# Minibinder designs against a DUF4304 domain-containing protein

The target was a DUF4304 domain-containing protein from Hyphomicrobiales.

Target sequence: MAKLTREERKERKVLAKTTAAILKTSARSSKWRVARDSLFKDHKGWFIEVQATISGSERKTTVAARIKPMALDPVFWDIAGTPENAKSPLSFRAFGAWVCGAPTVAEEGIDEGDRSAETIAAKVIAWADAQMNLPLLTADSEAYLDFLRTKGNGYFASHITMQCLMGRFEEARALCQAAIARDDSGGFMQLVGGNLIGFPTMVINWLERNGH

Starting binder sequence: MKKSKKIRFIFLGKSKRGLRKQFKSYTKEELELLLSALKKYGSWNEDEAENAIELIKEALEEKDE

Modelled complex:
């Protein structure tokens, strides 16, 4: 891949900024909410994020779709002690604590066409609309949990929170106890009453508070 | 073993103004603990970790005044 000149890299940064602005103005007609470089939608109880990455160093645009149940983050926030976050805008499920991340379900390169912001934005929106046909959007809770199990330790908080959402409290406890035994924060820590506690401990505390 | 042990803190994703207010409410000991944890576990997002570290250091300087 040929390297861009300094001037070309500056042009790419302007292109990314202009494309993001066009995405924001197009949100009304597309029924997508837009923040930063991402489009968001609540589709029949599924949170969907489509992130468009317009490279500053290559003539390359990549789009990725990420999916999780809308009900997932409120459970996560209750575990984390910030249940008021459930009243935040839709984009907060992506940008909030980000610990309860949605795994990527589809990703591809976009043909930039004439490389105008208008063309790229239109292609991003068209791609996002096409993702409404993803099979995972018709999955039941068990199928989504199985999907999370394939994602490894980077999605530990999402996996355990999904267990809790589904009422699988003994499985969640066992995974958290094992994580504590190996000194694994689950990728998330917070300061509580002068103590820094990891996500597995937060889950154990939440289970006890709720009689599980 | 993959490099999947990333630490995220609930305060991430808040505005810079909101983070300053939150960090000012912490004791010096709490701020030092957060700083140490961010340096040890903060590889998940270098820009957000650096911003948080900067704001924690600001709050620590105010405690010394």
């Amino acid at each position: 891949m040929a390297k861009l000149t300094r001037e070309e890299r500056k042009e790419r940064k302007v292109l990314a900024k202009t494309t993001a602005a066009i995405l924001k103005t197009s949100a009304r007609s597309s029924k997508w909410r837009v923040a930063r470089d991402s489009l968001f939608k609540d589709h029949k109880g599924w949170f969907i994020e489509v992130q468009a990455t317009i490279s500053g160093s290559e003539r390359k645009t990549t789009v990725a779709a990420r999916i999780k149940p809308m009900a997932l983050d409120p459970v996560f926030w209750d575990i984390a002690g910030t249940p008021e976050n459930a009243k935040s805008p839709l984009s907060f499920r992506a940008f909030g604590a980000w610990v309860c991340g949605a795994p990527t379900v589809a990703e591809e390169g976009i043909d930039e066409g004439d490389r105008s912001a208008e063309t790229i934005a239109a292609k991003v929106i068209a791609w996002a609309d096409a993702q409404m046909n993803l099979p995972l959007l018709t999955a039941d809770s068990e199928a989504y949990l199985d999907f999370l199990r394939t994602k490894g330790n980077g999605y530990f908080a999402s996996h355990i929170t999904m267990q809790c959402l589904m009422g699988r409290f003994e499985e969640a406890r066992a995974l958290c106890q094992a994580a504590i035994a190996r000194d694994d924060s689950g990728g998330f820590m917070q300061l509580v009453g002068g103590n820094l506690i990891g996500f597995p401990t937060m889950v154990i505390n939440w289970l006890e508070r709720n009689g599980h | 073993m993959k490099k999947s042990k990333k630490i995220r803190f609930i305060f991430l994703g808040k505005s810079k103004r909101g983070l300053r207010k939150q960090f000012k409410s912490y004791t010096k000991e709490e701020l030092e603990l957060l700083l140490s944890a961010l340096k040890k576990y903060g590889s998940w997002n270098e820009d957000e970790a650096e911003n948080a570290i900067e704001l924690i250091k600001e709050a620590l300087e105010e405690k010394d005044e």

All structures and binding outcomes here are computational predictions, and none comes from an assay.

## Asn45→Asp

With Asn45→Asp in a binder loop, predicted affinity was essentially unchanged. Neither this candidate nor the starting design could be placed reliably on the target, so there were no contacts to compare. The starting design remained the baseline.

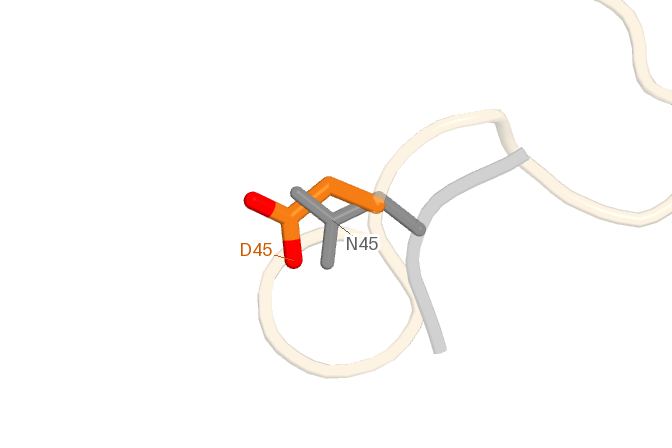
Asn45→Asp, with the old binder laid onto the new pose, the old side chain gray and the new one orange; target residues, blue in these close-ups, are too distant to appear here. Here and below, any dashes link polar atoms that lie close in one sampled model; the text goes by what most predictions agree on, which may be fewer bonds.

## Leu12→Lys and Gly13→Ser

Together, Leu12→Lys and Gly13→Ser were predicted to improve binding greatly. The binder now took up a defined position, with Lys12 hydrogen-bonded to the backbone of the target's Gly81 and Ser13 grazing the target's Trp98. Lysine can donate a side-chain hydrogen bond where leucine cannot, and replacing glycine may have steadied this loop, but the two effects were not separated. Both mutations entered the baseline.

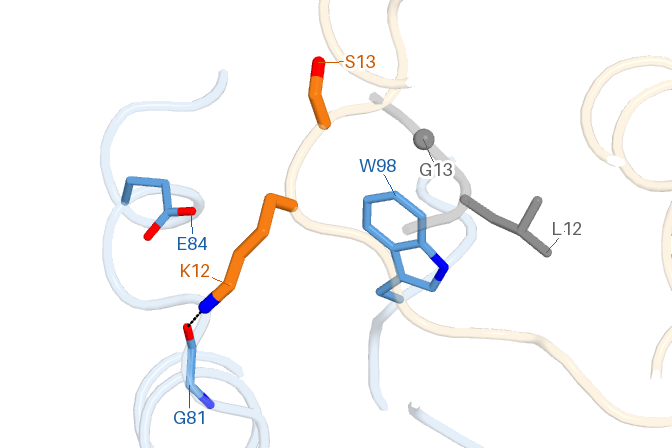
Leu12→Lys and Gly13→Ser near target Gly81, Glu84 and Trp98, with the old binder laid onto the new pose.

## Lys6→Ser

Predicted affinity fell with Lys6→Ser. Either side chain in this binder loop only brushed the target's Gly187, and binder Trp44 even gained contact with target Ala97. The contacts did not explain the decline, and Lys6 was retained.

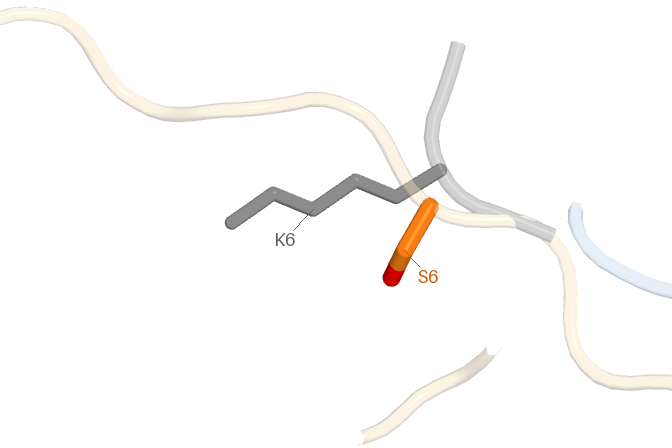
Lys6→Ser, with no target residue close enough to be drawn.

## Ile7→Trp, Phe11→Trp and Tyr26→Trp

The candidate carrying Ile7→Trp, Phe11→Trp and Tyr26→Trp was expected to be a much weaker binder. All three loop positions had touched the target: Ile7 lay against its Gly187, Phe188 and Met189, Phe11 against its Trp98, and Tyr26 against its Leu191. With the tryptophans, no dependable binding arrangement emerged. Their bulk may have crowded the interface, though no single mutation could be blamed. The baseline stood.

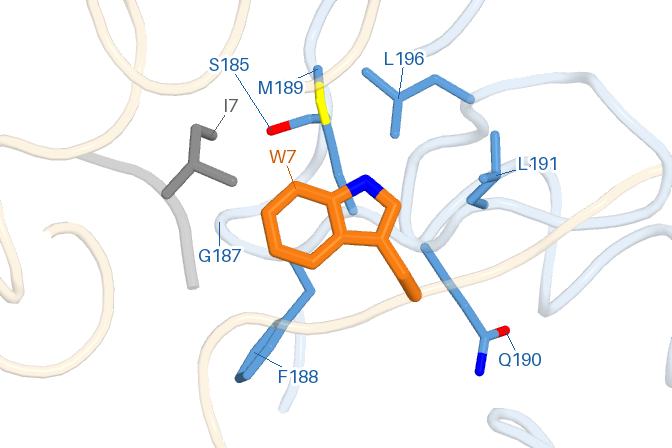
Ile7→Trp laid onto the earlier design's pose, with target residues including Gly187, Phe188 and Met189.

## Lys5→Arg, Ile7→Tyr and Phe9→Tyr

Combining Lys5→Arg, Ile7→Tyr and Phe9→Tyr lowered predicted affinity sharply. In the baseline, Lys5 formed a salt bridge with target Asp184, while Phe9 rested on target Met189 and Leu196 and made a backbone hydrogen bond to target Trp98. The candidate's placement became uncertain. Arginine preserved the charge, so a likelier problem was the tyrosines, which brought extra bulk and hydroxyl groups to nonpolar contacts. None of the mutations was kept.

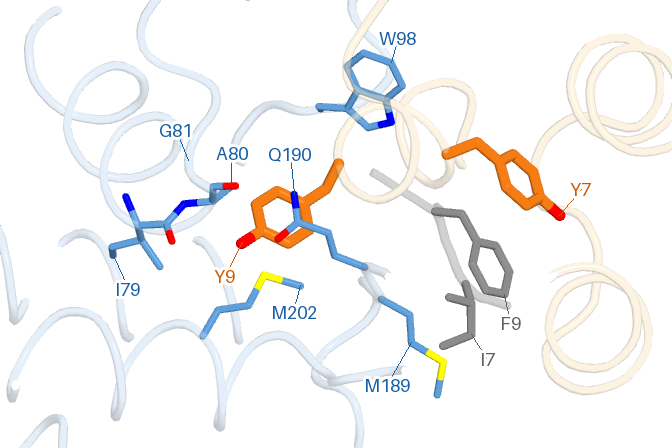
Phe9→Tyr and Ile7→Tyr laid onto the earlier design's pose, with target residues including Trp98, Met189 and Gln190.

## Ile10→Val

Ile10→Val alone was predicted to impair binding severely. From its loop, binder Ile10 had reached the target's Ala80, Trp98, Phe188, Gln190 and Met202, and its backbone had hydrogen-bonded to that of target Met189. Valine kept most of this but no longer reached Ala80 or Met202, both in target helices.

Valine is just one carbon smaller, which suggests that this hydrophobic site needed to be filled to its full depth. A new hydrogen bond from binder Lys14 to target Ser88 did not compensate, and Ile10 stayed.

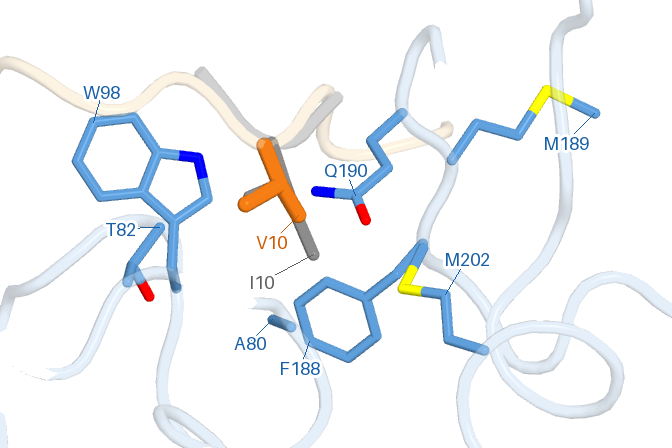
Ile10→Val among target residues including Ala80, Phe188, Met189 and Met202.

## Ile7→Tyr and Arg8→Asp

With Ile7→Tyr and Arg8→Asp, the binder was predicted to bind far more weakly. Arg8 had lain against target Ala97 and Phe188, hydrogen-bonded to the backbone of target Gly96 and Ala97, and paired its own backbone with target Gly187 and Met189. The candidate had no well-defined position on the target. Short, negative aspartate probably could not replace that side-chain reach, but Tyr7 may equally have been responsible. Both mutations were dropped.

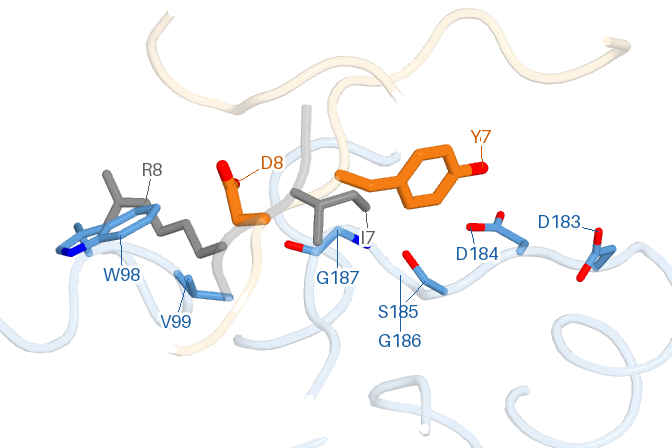
Arg8→Asp and Ile7→Tyr, with target residues including Trp98, Val99, Asp184 and Gly187.

## Lys14→Tyr

Predicted affinity rose with Lys14→Tyr. In this binder loop, lysine had contacted only the target's Trp98, whereas tyrosine also reached its helical residues Trp77 and Phe92. A ring probably suited this aromatic cluster better than a flexible, charged chain.

The gain came despite losses elsewhere: binder Arg8 gave up its hydrogen bond to the backbone of target Ala97, and binder Phe9 and Ile10 lost their backbone hydrogen bond and packing, respectively, with target Trp98. This candidate became the baseline.

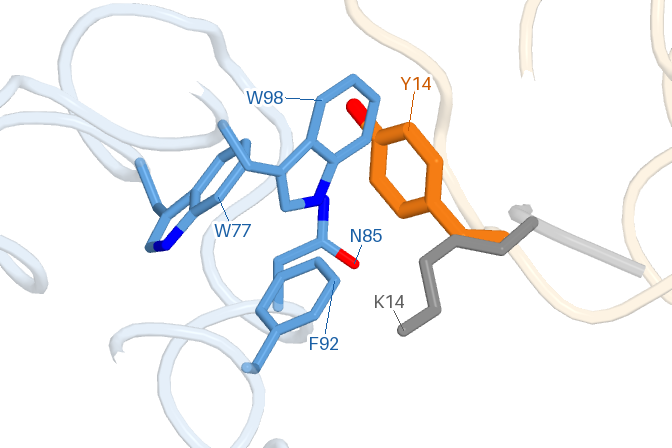
Lys14→Tyr beside target Trp77, Asn85, Phe92 and Trp98.

## Arg8→Tyr, Glu48→Phe and Ala49→Arg

The candidate with Arg8→Tyr, Glu48→Phe and Ala49→Arg was expected to be a stronger binder. Tyr8 preserved the backbone pairing with target Gly187 and Met189 and the contact with target Phe188, while trading target Ala97 for Val99. Binder Lys12 also settled against target Thr82.

In the binder's third helix, Glu48 had only skimmed target Trp98, and neither Phe48 nor Arg49 touched the target consistently. The fit of Tyr8's ring against nonpolar side chains was therefore a plausible explanation, although it was never tested alone. All three mutations joined the baseline.

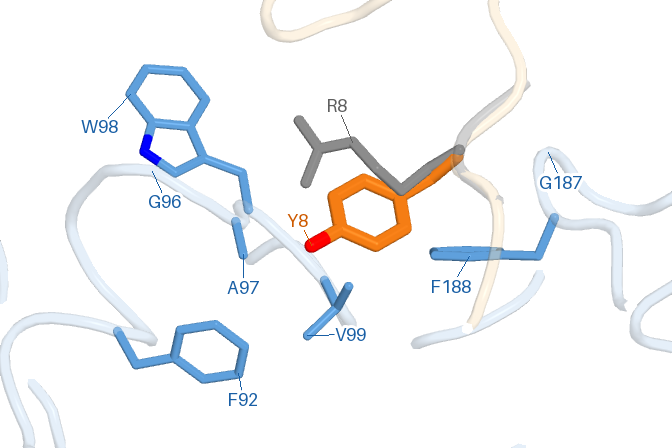
Arg8→Tyr with target residues including Ala97, Val99, Gly187 and Phe188.

## Ile7→Tyr, Ser36→Thr and Ser43→Phe

Predicted affinity decreased steeply with Ile7→Tyr, Ser36→Thr and Ser43→Phe. Tyr7 touched target Ser185 and Met189 but lost isoleucine's contacts with target Gly187 and Phe188. Binder positions 36, in the second helix, and 43, in a loop, made no lasting target contact before or after.

Binder Tyr8, Ile10 and Tyr14 also lost target Val99, Phe76 and Asn85, respectively, suggesting that the whole segment had shifted. Binder Tyr14 gained target Trp98 and binder Trp44 gained target Ala97, but the baseline held.

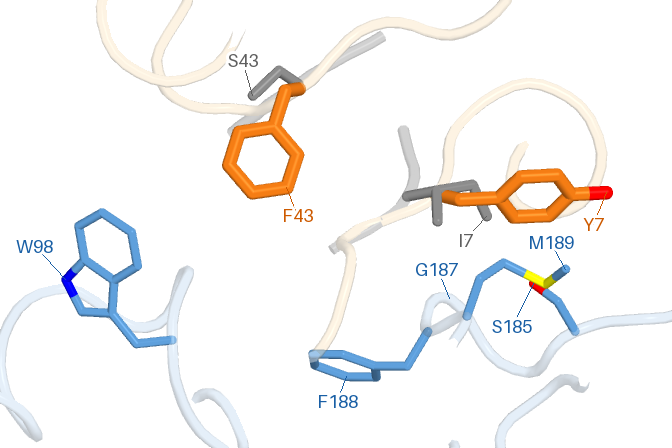
Ile7→Tyr and Ser43→Phe, with target Trp98, Ser185, Gly187, Phe188 and Met189.

## Ser43→Phe

On its own, Ser43→Phe was predicted to impair binding. Neither residue engaged the target consistently, so the effect was presumably indirect. Binder Tyr8 lost target Val99 and binder Lys12 lost target Thr82, while binder Tyr14 gained target Trp98. The decline was smaller than for the preceding triple mutant, and Ser43 was kept.

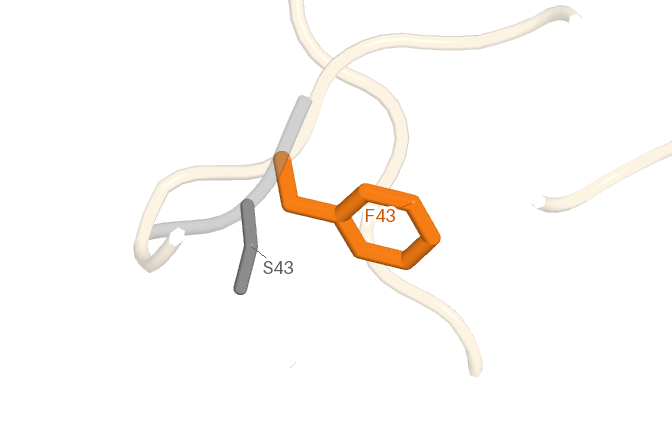
Ser43→Phe, with no target residue near enough to be shown.

## Ile7→Tyr and Ser36→Thr

The remaining pair, Ile7→Tyr and Ser36→Thr, was predicted to bind much more weakly than the baseline, even without Phe43. Tyr7 lay against target Ser185, Gly187 and Met189 but again missed Phe188, and binder Tyr8 again lost target Val99. Since Thr36 stayed clear of the target, a poorly fitting Tyr7 was the likelier cause, though an effect on the binder's helix could not be excluded. Neither mutation was adopted.

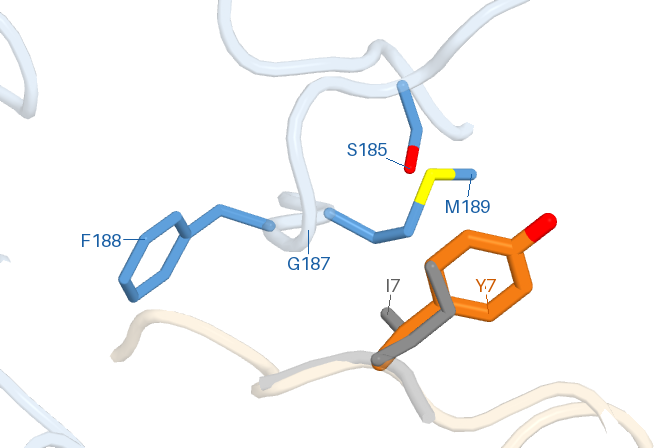
Ile7→Tyr beside target Ser185, Gly187, Phe188 and Met189.

## Lys5→Val, Glu30→Gln and Leu33→Phe

Lys5→Val, Glu30→Gln and Leu33→Phe together brought a large fall in predicted affinity. By this stage, binder Lys5 only grazed target Asp184 and Ser185. In the binder's second helix, Glu30 had rested against target Leu191 and Gly194 and hydrogen-bonded to the Gly194 backbone, while Leu33 had met target Leu196.

The candidate could not be positioned with any certainty. Glutamine may have weakened the hydrogen bond, or phenylalanine may have overfilled the leucine's space, but the individual effects were unresolved. The baseline was unchanged.

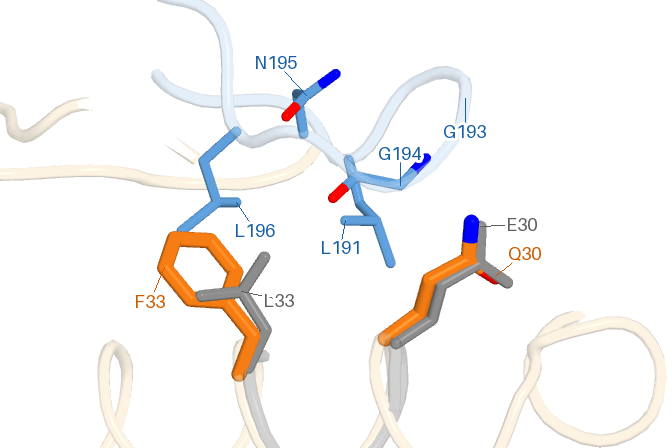
Glu30→Gln and Leu33→Phe laid onto the earlier design's pose, with target residues including Leu191, Gly194 and Leu196.

## Ile7→Tyr, Leu19→Gln and Glu46→Asp

With Ile7→Tyr, Leu19→Gln and Glu46→Asp, the candidate was expected to be a far weaker binder. Positions 19 and 46, in the binder's first and third helices, had no persistent target contact in either form. Tyr7 once more touched target Ser185 at the expense of Phe188. Binder Tyr8 lost target Val99 and binder Tyr41 lost target Met189, although binder Phe48 gained target Trp98. The recurring pattern pointed to Tyr7 without isolating it, and the mutations were discarded.

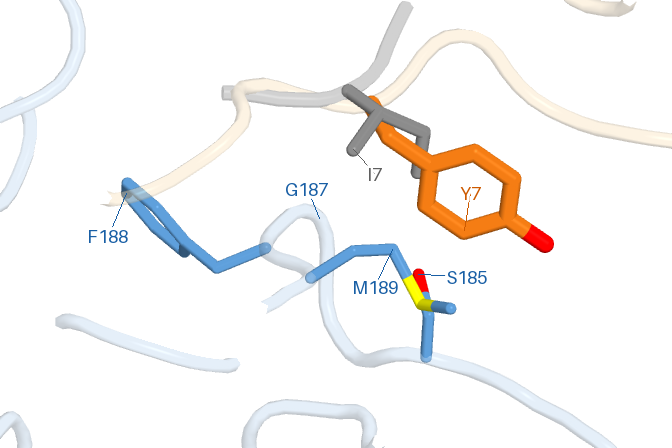
Ile7→Tyr in this triple mutant, with target Ser185, Gly187, Phe188 and Met189.

## Ile7→Thr, Lys12→Phe and Tyr26→Glu

Predicted affinity dropped markedly with Ile7→Thr, Lys12→Phe and Tyr26→Glu. Thr7 kept isoleucine's contacts and added a hydrogen bond to target Ser185. However, Phe12 left target Thr82 and merely brushed Glu84, and Glu26 scarcely reached target Leu191, a nonpolar partner ill suited to a carboxylate.

Binder Tyr8 lost target Val99, binder Phe11 lost its backbone hydrogen bond to target Asn85, and binder Tyr14 exchanged target Trp77 for Trp98. The decline could have arisen at any of the mutated positions, so threonine's own effect remained open. The baseline was retained.

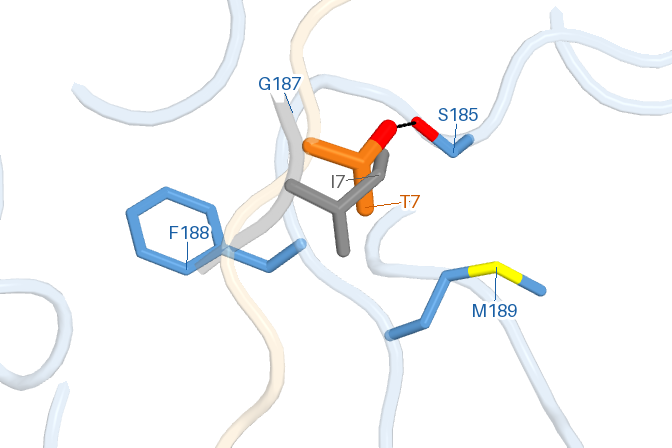
Ile7→Thr beside target Ser185, Gly187, Phe188 and Met189.

## The final design

The best design overall carried Arg8→Tyr, Leu12→Lys, Gly13→Ser, Lys14→Tyr, Glu48→Phe and Ala49→Arg. It was predicted to bind far more tightly than the starting design, through a confidently modelled interface.

Final binder sequence: MKKSKKIYFIFKSYSKRGLRKQFKSYTKEELELLLSALKKYGSWNEDFRENAIELIKEALEEKDE

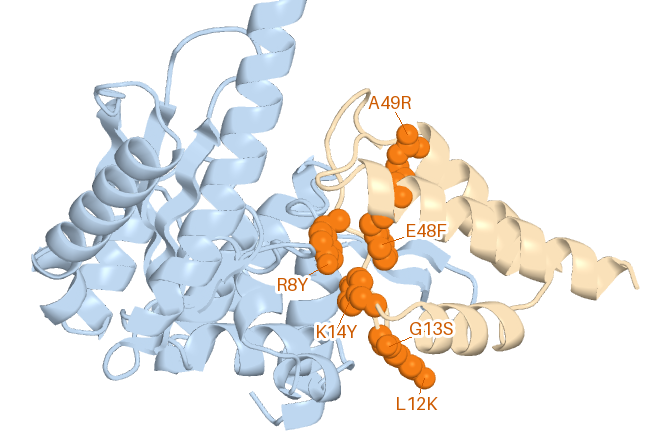
The final complex, with the target pale blue, the binder pale orange and side chains that differ from the start shown as orange spheres.

## What the predictions favored

The predictions favored an extended binder segment at positions 7 to 14, with the backbone of Tyr8 and Ile10 hydrogen-bonded to target Gly187 and Met189. The clearest side-chain preferences came from single mutations. Position 10 needed isoleucine's reach into the site lined by target Phe76, Ala80, Phe188, Gln190 and Met202. Position 14 favored an aromatic ring, tyrosine, beside target Trp77, Asn85 and Phe92.

Combined mutations gave more tentative support for compact, hydrophobic Ile7 against target Phe188, aromatic Tyr8 against target Val99, and Lys12 near target Thr82. The rest of the interface was best left intact: binder Phe9 and Tyr41 on target Met189, the Phe11 backbone at target Asn85, Tyr26 and Glu30 on target Leu191, Glu30's hydrogen bond to target Gly194, and Leu33 on target Leu196.

The predictions argued against shortening Ile10 and against large aromatics at binder position 7, although the latter always came with other mutations. They also disfavored Lys6→Ser and Ser43→Phe, so even binder positions with little or no target contact could not be assumed free to change.